# Mutating a minibinder against a Bacteroidota thioredoxin-like protein

The site on this target, a thioredoxin-like fold domain-containing protein from Bacteroidota, posed a problem of mixed chemistry. Aromatic rings lay among amides and charged side chains, so a binder had to cover nonpolar surface without leaving polar groups cut off from both water and a partner.

Target sequence: MKKLFLLIFFFGISATGFCQLKNNSFEEIDSLQQIQKRKTIVFIHTNWCQFCQRMKTATFKNQEIIEKLNSDFYFISFNAEEKRDITFNNQTFKYQPSGNNVGIHELALQLGTQDNQIAYPVLCVLNEKNEIVFQYSNYLSSKDFKVLLEKLQE

Starting binder, 69 residues: DEEMFELLESGFRPPFTLEDAREFIRRIREFSPADAQRILQEFFRRNPDISPEVADAFFDAWDALDDDQ

This is the structural model for those sequences.
């Protein structure tokens, strides 16, 4: 009798704090899709890209965007110069060096190439079968990204 | 393209102020979104020593023009 009252009291305390953006690995996606089907949003960036840095510090710090991404999508932050092997779609992708400390990951080429080139940042959207359904190779402010998320859910 | 960038750049010299950032962005945003982004990327490439605070001023100005829509 007394314990039911305590549970109702604690249920009324809502956490309205700041959410952290949930970052997933490529290797997790197939298991996640079997639990719940969602589009996957891949943010492809480099450490030297100023537009990418702005998106990391502004667009992806917007709480409305974070809440939407965490609830309705799978999100991956992917550095195109990652040197670790990545397994995705039963295929292993590797870093491809092209000079002294210069190179690009094969998976970044696969997901981010448009018109035979890659220009950062790239937003690549995958369906539940890991097929590319949308790519965009420009800066997205918080305002732009909210509009994009709405269109992806239509 | 080079001629347009050189004309825009001629009015802006380091050290850049916050007002310089606003004016530069206002001028380049008169072009298409793709051209404006390319011009700003080239500007950062030519000015690699821009502090994070100054770089943020350029982006704050960029985003503020979107809010005027």
């Amino acid at each position: 009798m007394k314990k039911l009252f305590l549970l109702i009291f604690f249920f009324g305390i809502s956490a309205t704090g700041f959410c952290q953006l949930k970052n997933n690995s490529f290797e997790e996606i197939d298991s996640l899709q079997q639990i719940q089907k969602r589009k996957t949003i891949v943010f492809i960036h480099t450490n030297w890209c100023q537009f990418c840095q702005r998106m990391k510090t502004a667009t992806f710090k917007n709480q409305e965007i974070i809440e939407k991404l965490n609830s309705d999508f799978y999100f991956i932050s992917f550095n195109a110069e990652e040197k670790r092997d990545i397994t995705f779609n039963n295929q292993t992708f590797k870093y491809q060096p092209s000079g002294n400390n210069v190179g690009i990951h094969e998976l970044a080429l696969q997901l981010g190439t448009q018109d035979n080139q890659i220009a950062y940042p790239v937003l690549c959207v995958l369906n539940e079968k890991n097929e590319i359904v949308f790519q965009y190779s420009n800066y997205l402010s918080s305002k732009d990204f909210k509009v994009l998320l709405e269109k992806l859910q239509e | 393209d080079e001629e347009m960038f050189e004309l825009l750049e001629s009015g802006f010299r380091p050290p850049f102020t916050l007002e310089d950032a606003r004016e530069f962005i206002r001028r380049i945003r008169e072009f298409s979104p793709a051209d404006a982004q390319r011009i700003l990327q080239e500007f950062f490439r030519r000015n690699p020593d821009i502090s994070p605070e100054v770089a943020d001023a350029f982006f704050d100005a960029w985003d503020a023009l979107d809010d005027d829509q």

All structures and outcomes here were predicted by a model, and none was tested experimentally.

The starting binder met the target through helices 3 and 4. Its Q37, L40, Q41 and F59 gathered around target F51, while its F44 lay against target Q50 and its W62 against target Y139. Binder D56, D60 and D63 formed salt bridges with target R54. Each mutant was made from the working design, the best one up to that point, and compared with it. All mutations were in the binder.

## 1. W62R

Applied to the starting binder, W62R was predicted to be detrimental to binding. W62, in helix 4, had rested against target Y139, and the mutant could not be placed reliably on the target. Exchanging a broad ring for a flexible, charged chain probably removed useful packing.

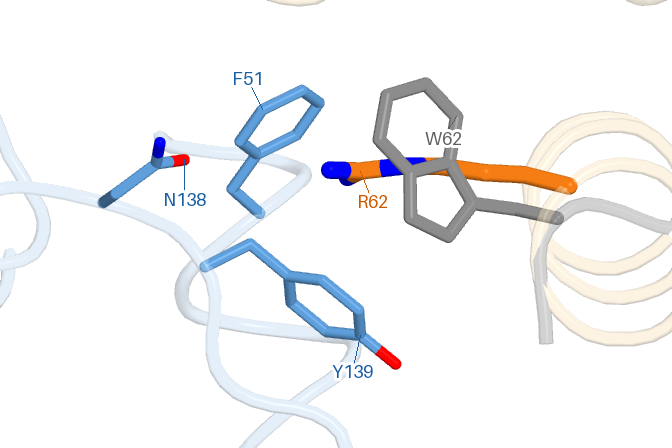
W62R near target F51, N138 and Y139, with the old side chain gray, the new one orange and target residues blue. Each close-up shows one of several predicted models, with close polar atoms joined by dashes; only those that persist from model to model count as bonds in the text.

## 2. F59M

The F59M mutant was predicted to bind less tightly than the working design. F59, in helix 4, had packed against target Q50, F51 and R54, and methionine gave no dependable pose. Although still nonpolar, it may have been a poor substitute for a flat, rigid ring.

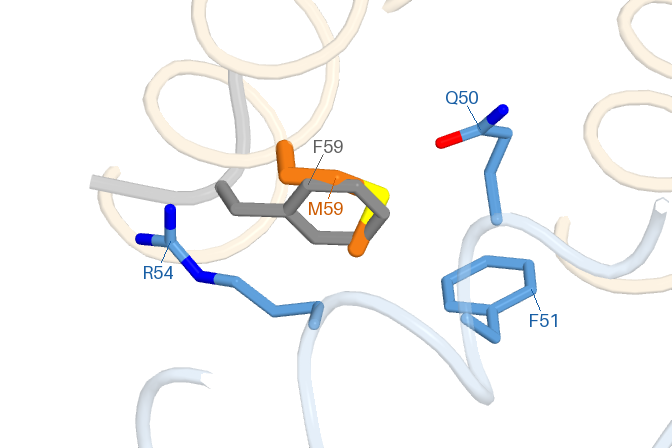
F59M beside target Q50, F51 and R54.

## 3. Q41I and F59T

With Q41I and F59T, predicted binding fell steeply. Q41 in helix 3 and F59 in helix 4 had both touched target F51, and the mutant's placement was uncertain. Threonine probably left much of the ring's space empty, but the effects of the two mutations could not be separated.

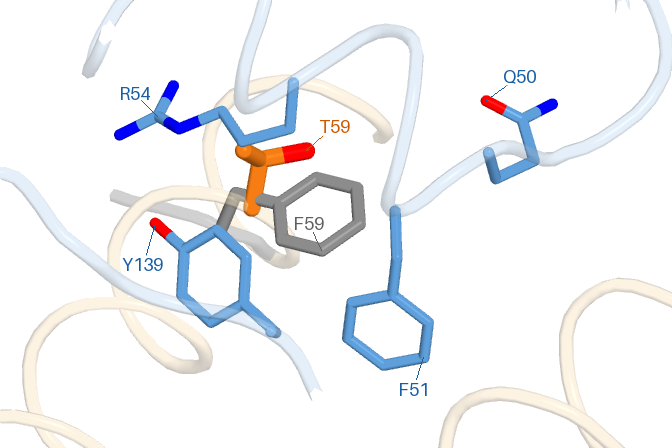
F59T laid onto the earlier design's pose, with target Q50, F51, R54 and Y139.

## 4. L40M and D63T

The model suggested that L40M with D63T hindered recognition of the target. L40, in helix 3, had packed against target F51, while D63, in helix 4, had made a salt bridge to target R54 and a hydrogen bond to target Y139. No reliable complex emerged. Lost charge, altered packing or both could have been responsible.

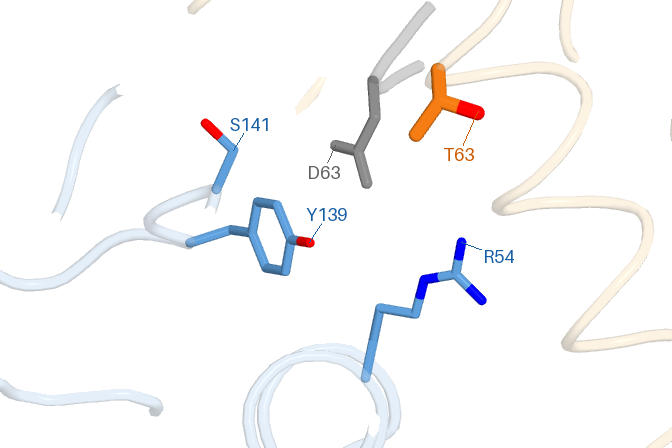
D63T near target R54, Y139 and S141.

## 5. Q69A

Q69A was predicted to be neutral for binding and was not kept. At the end of the binder's tail, neither glutamine nor alanine held a lasting contact with the target.

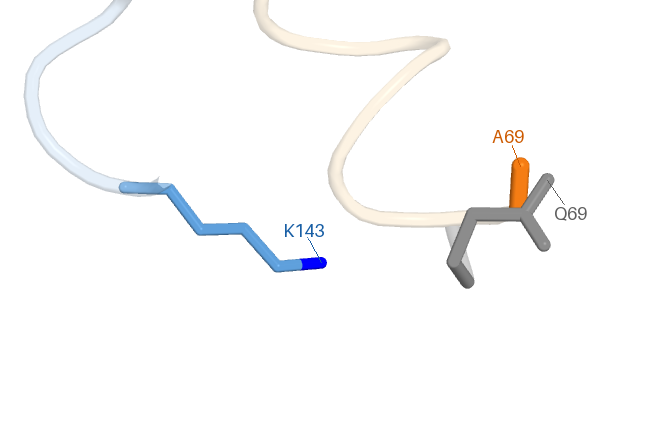
Q69A with target K143.

## 6. D56P

The D56P mutant was expected to bind less tightly than the working design. D56, in helix 4, had paired with target R54, and proline left the pose unresolved. Besides removing the charge, proline lacks a backbone amide hydrogen and may have distorted the helix.

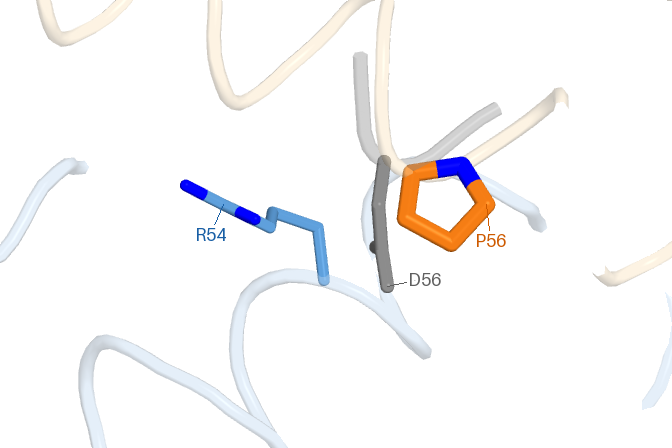
D56P beside target R54.

## 7. D56T

With D56T, predicted binding stayed about level, and the working design was unchanged. The salt bridge to target R54 gave way to a glancing contact. That bridge therefore seemed dispensable, and the proline penalty more likely came from the backbone.

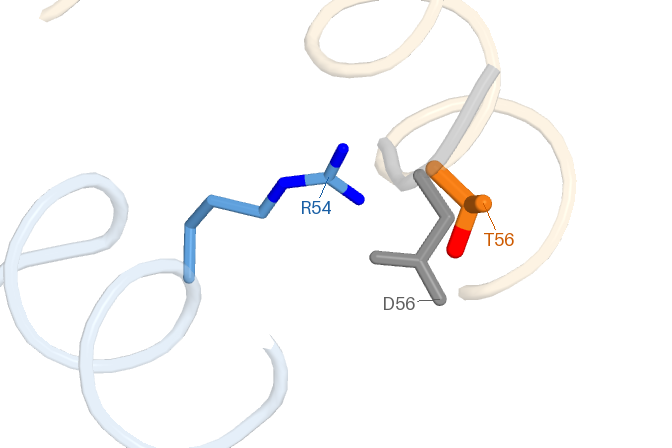
D56T beside target R54.

## 8. F58Y

The model suggested that F58Y had little effect on recognition, and the mutant was set aside. Neither ring at this helix 4 position engaged the target steadily, so the added hydroxyl apparently had no partner there.

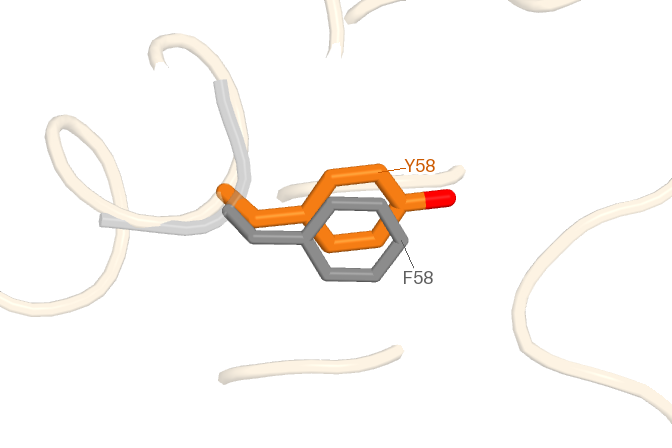
F58Y, with no target residue close enough to draw.

## 9. F59Q

In this binder, F59Q was predicted to harm binding. The phenyl ring had lain against target Q50, F51 and R54, whereas glutamine yielded no trustworthy pose. A flexible polar amide probably could not reproduce that packing.

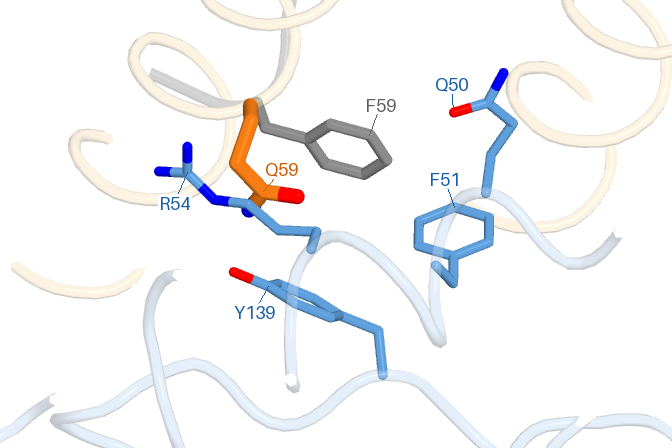
F59Q laid onto the earlier design's pose, with target Q50, F51, R54 and Y139.

## 10. F59Y

The F59Y mutant was predicted to bind far less tightly than the working design, still the starting sequence. Tyrosine retained the ring that had met target Q50, F51 and R54, yet no convincing complex formed. Its hydroxyl may have been crowded or buried without a partner. Taken together, the substitutions here suggested a need for both the shape and the nonpolar character of phenylalanine.

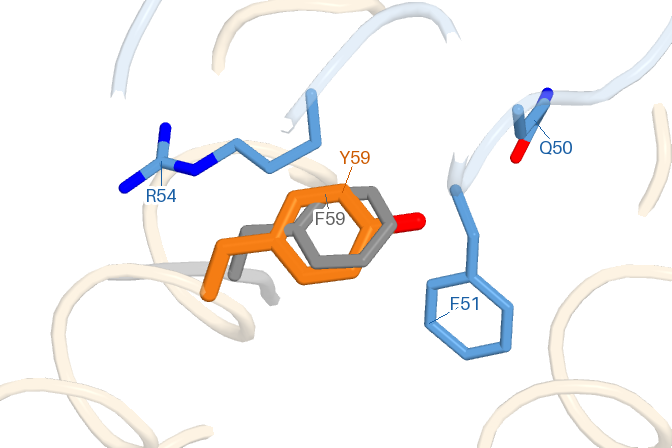
F59Y beside target Q50, F51 and R54.

## 11. P33L and F58Y

With P33L and F58Y, predicted binding went up, and both entered the working design. Neither position 33 in helix 3 nor position 58 in helix 4 had a steady target contact before or after, so their contacts did not explain the gain. F58Y alone had been neutral, which pointed to P33L or to the combination. Replacing proline may have changed how helix 3 settled.

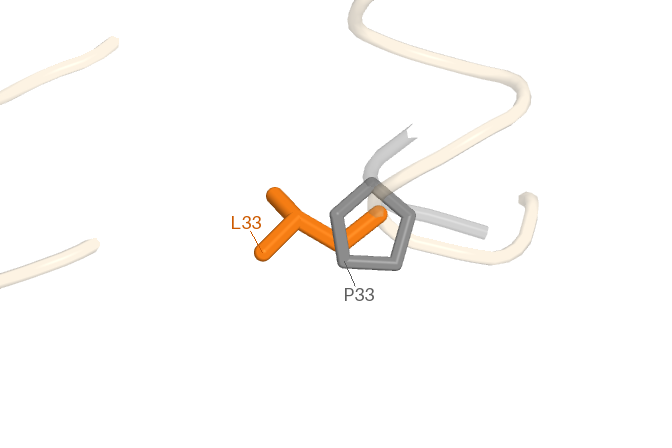
P33L, with no target residue close enough to draw.

## 12. Q41E

The model suggested that Q41E enhanced recognition, and it was carried forward. In the working design, Q41 had packed against target F51 and hydrogen-bonded to the backbone of target Y120. E41 instead packed against target C49, Q50 and F51 and hydrogen-bonded to the backbone of Q50 and F51. These residues lay at the start of a target helix, where free backbone NH groups commonly welcome a carboxylate, a plausible source of the gain.

Other contacts shifted too. Binder Q37 and W62 gained packing against target F51, as did binder D63 against target Y139. Binder F44 lost contact with target F51, binder F59 left target Y139, and binder D66 lost its backbone hydrogen bond to target K143.

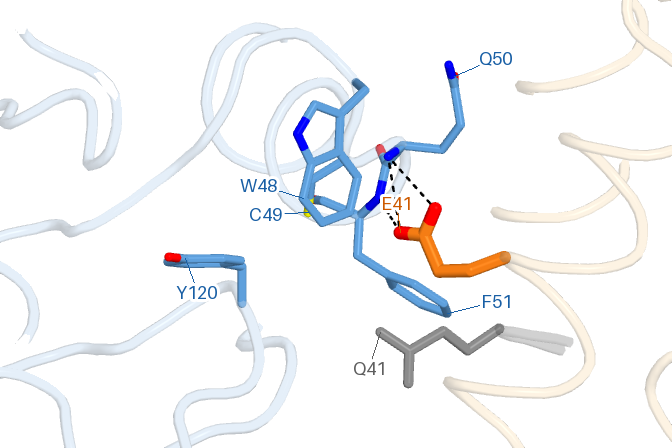
Q41E among target W48, C49, Q50, F51 and Y120.

## 13. W62L and D66R

Applied together in helix 4, W62L and D66R were predicted to be strongly detrimental. W62 had covered target F51 and Y139, and D66 had sat near the like charge of target D144. The mutant had no reliable pose. Arginine might have eased that repulsion while leucine gave up aromatic packing, but neither mutation was tried alone.

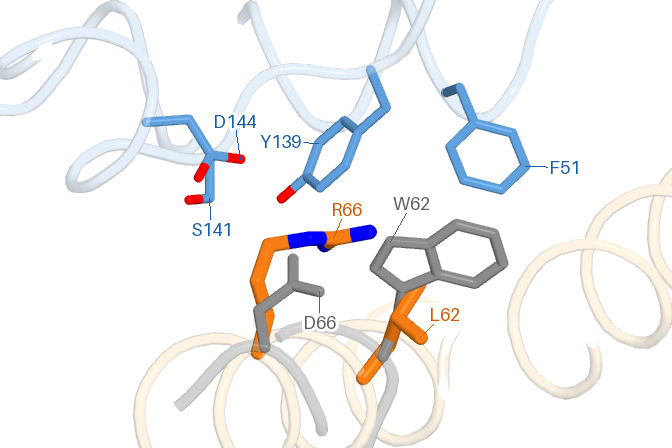
W62L and D66R near target F51, Y139, S141 and D144.

## 14. A55R

The A55R mutant was predicted to bind more tightly and became the working design. A55, in helix 4, had made no lasting target contact, and arginine only brushed target Q50. So light a touch did not readily explain the gain.

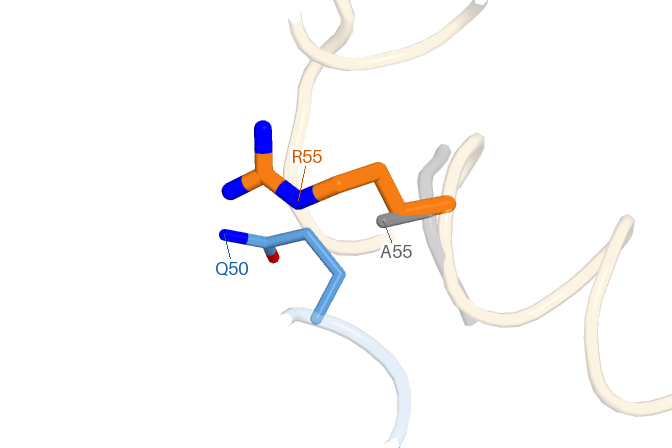
A55R near target Q50.

## 15. A34N

With A34N, computed binding stayed about the same, and alanine was retained. A34, in helix 3, had grazed target N138, and asparagine formed a hydrogen bond to it. The new bond may only have repaid the cost of taking both amides away from water.

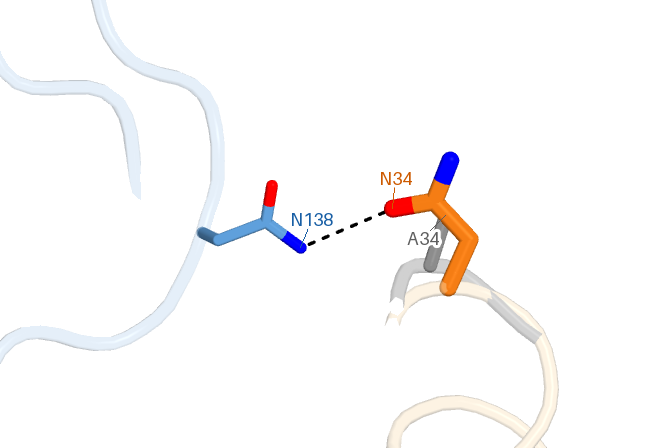
A34N beside target N138.

## 16. D68E

The model suggested that D68E left recognition essentially unchanged, and it was not adopted. The mutation preserved the charge in the binder's tail, where neither side chain held on to the target.

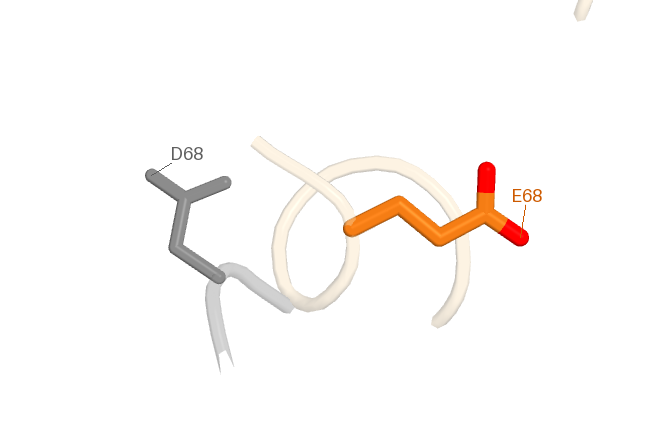
D68E, with the old binder laid onto the new pose and no target residue close enough to draw.

## 17. E41V

Applied to the working design, E41V was predicted to be highly detrimental. Valine still touched target F51 but lost the packing against target C49 and Q50 and the hydrogen bonds to the target backbone. Binder L33 also lost a contact it had by then acquired with target N138. The result supported the inference that glutamate's reach and hydrogen bonding mattered here.

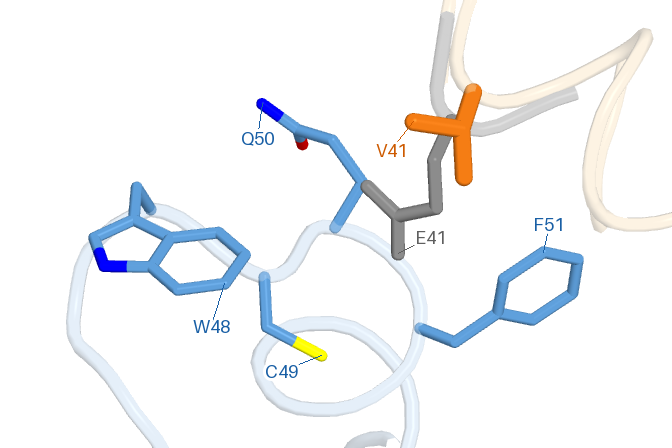
E41V beside target W48, C49, Q50 and F51.

## 18. R13P and R38A

The mutant carrying R13P and R38A was predicted to bind about as tightly as the working design and was not kept. Position 13, in a loop, and position 38, in helix 3, had no persistent target contact before or after, consistent with this tolerance.

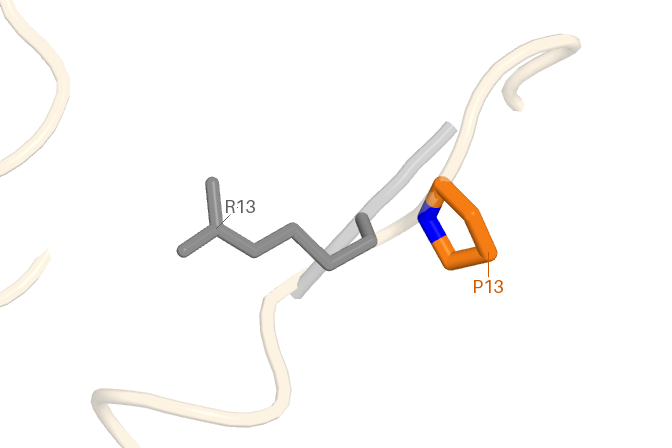
R13P, with no target residue close enough to draw.

## 19. E41M and D56N

With E41M and D56N, predicted binding dropped sharply. Of glutamate's contacts, methionine kept only the packing against target F51, and N56 merely skimmed target R54 where D56 had formed a salt bridge. Binder Q37 also lost a hydrogen bond to the backbone of target Y139. The earlier E41V and D56T results made position 41 the likelier cause, although this pair did not isolate it.

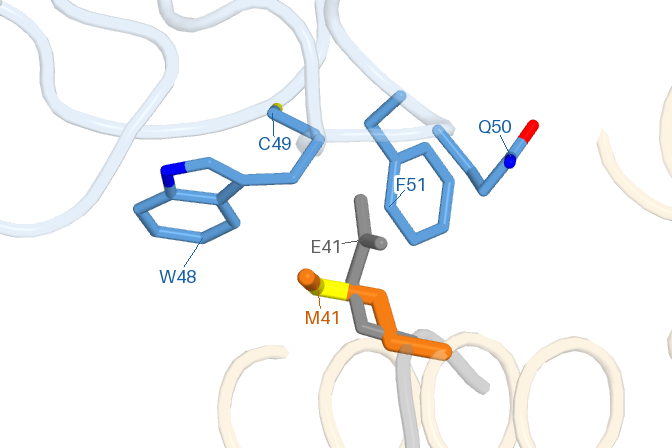
E41M beside target W48, C49, Q50 and F51.

## The final design

The best design overall was mutant 14, carrying P33L, Q41E, A55R and F58Y. It was predicted to bind far better than the starting binder, and its interface was modelled with confidence.

Final sequence: DEEMFELLESGFRPPFTLEDAREFIRRIREFSLADAQRILEEFFRRNPDISPEVRDAYFDAWDALDDDQ

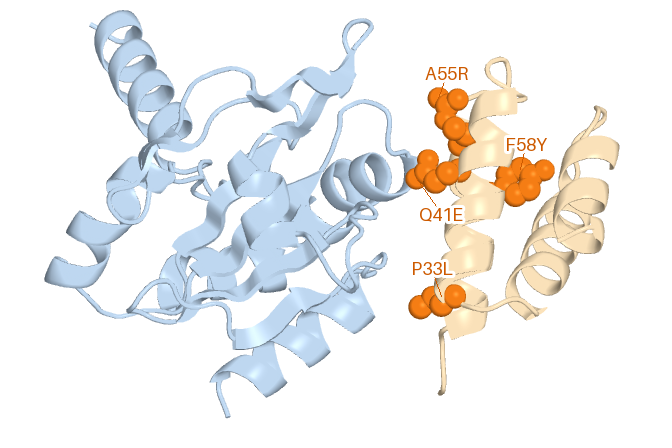
The final complex, with the target pale blue, the binder pale orange and the side chains that differ from the start as orange spheres.

## What this target wanted from a binder

The predictions favored close packing around target F51, with well-placed polar groups beside it. At binder position 41 they favored glutamate, which reached the backbone of target Q50 and F51. At position 59 they preferred phenylalanine to every alternative tried, and at position 62 tryptophan, spanning target F51 and Y139. Binder Q37, L40 and F44 completed the packing, though their separate contributions went untested.

Around this core, the favored design faced target R54 with its acidic D56, D60 and D63, of which D56 could give way to threonine, and paired its D67 with target K143. Arginine at binder position 55 and the combination of L33 and Y58 were also favored, for reasons the contacts left unclear.

The predictions argued against nonpolar replacements for binder E41, proline at position 56, giving up the ring of W62, and even a change as small as an added hydroxyl on F59. The mutations tried in the binder's tail offered no predicted gain.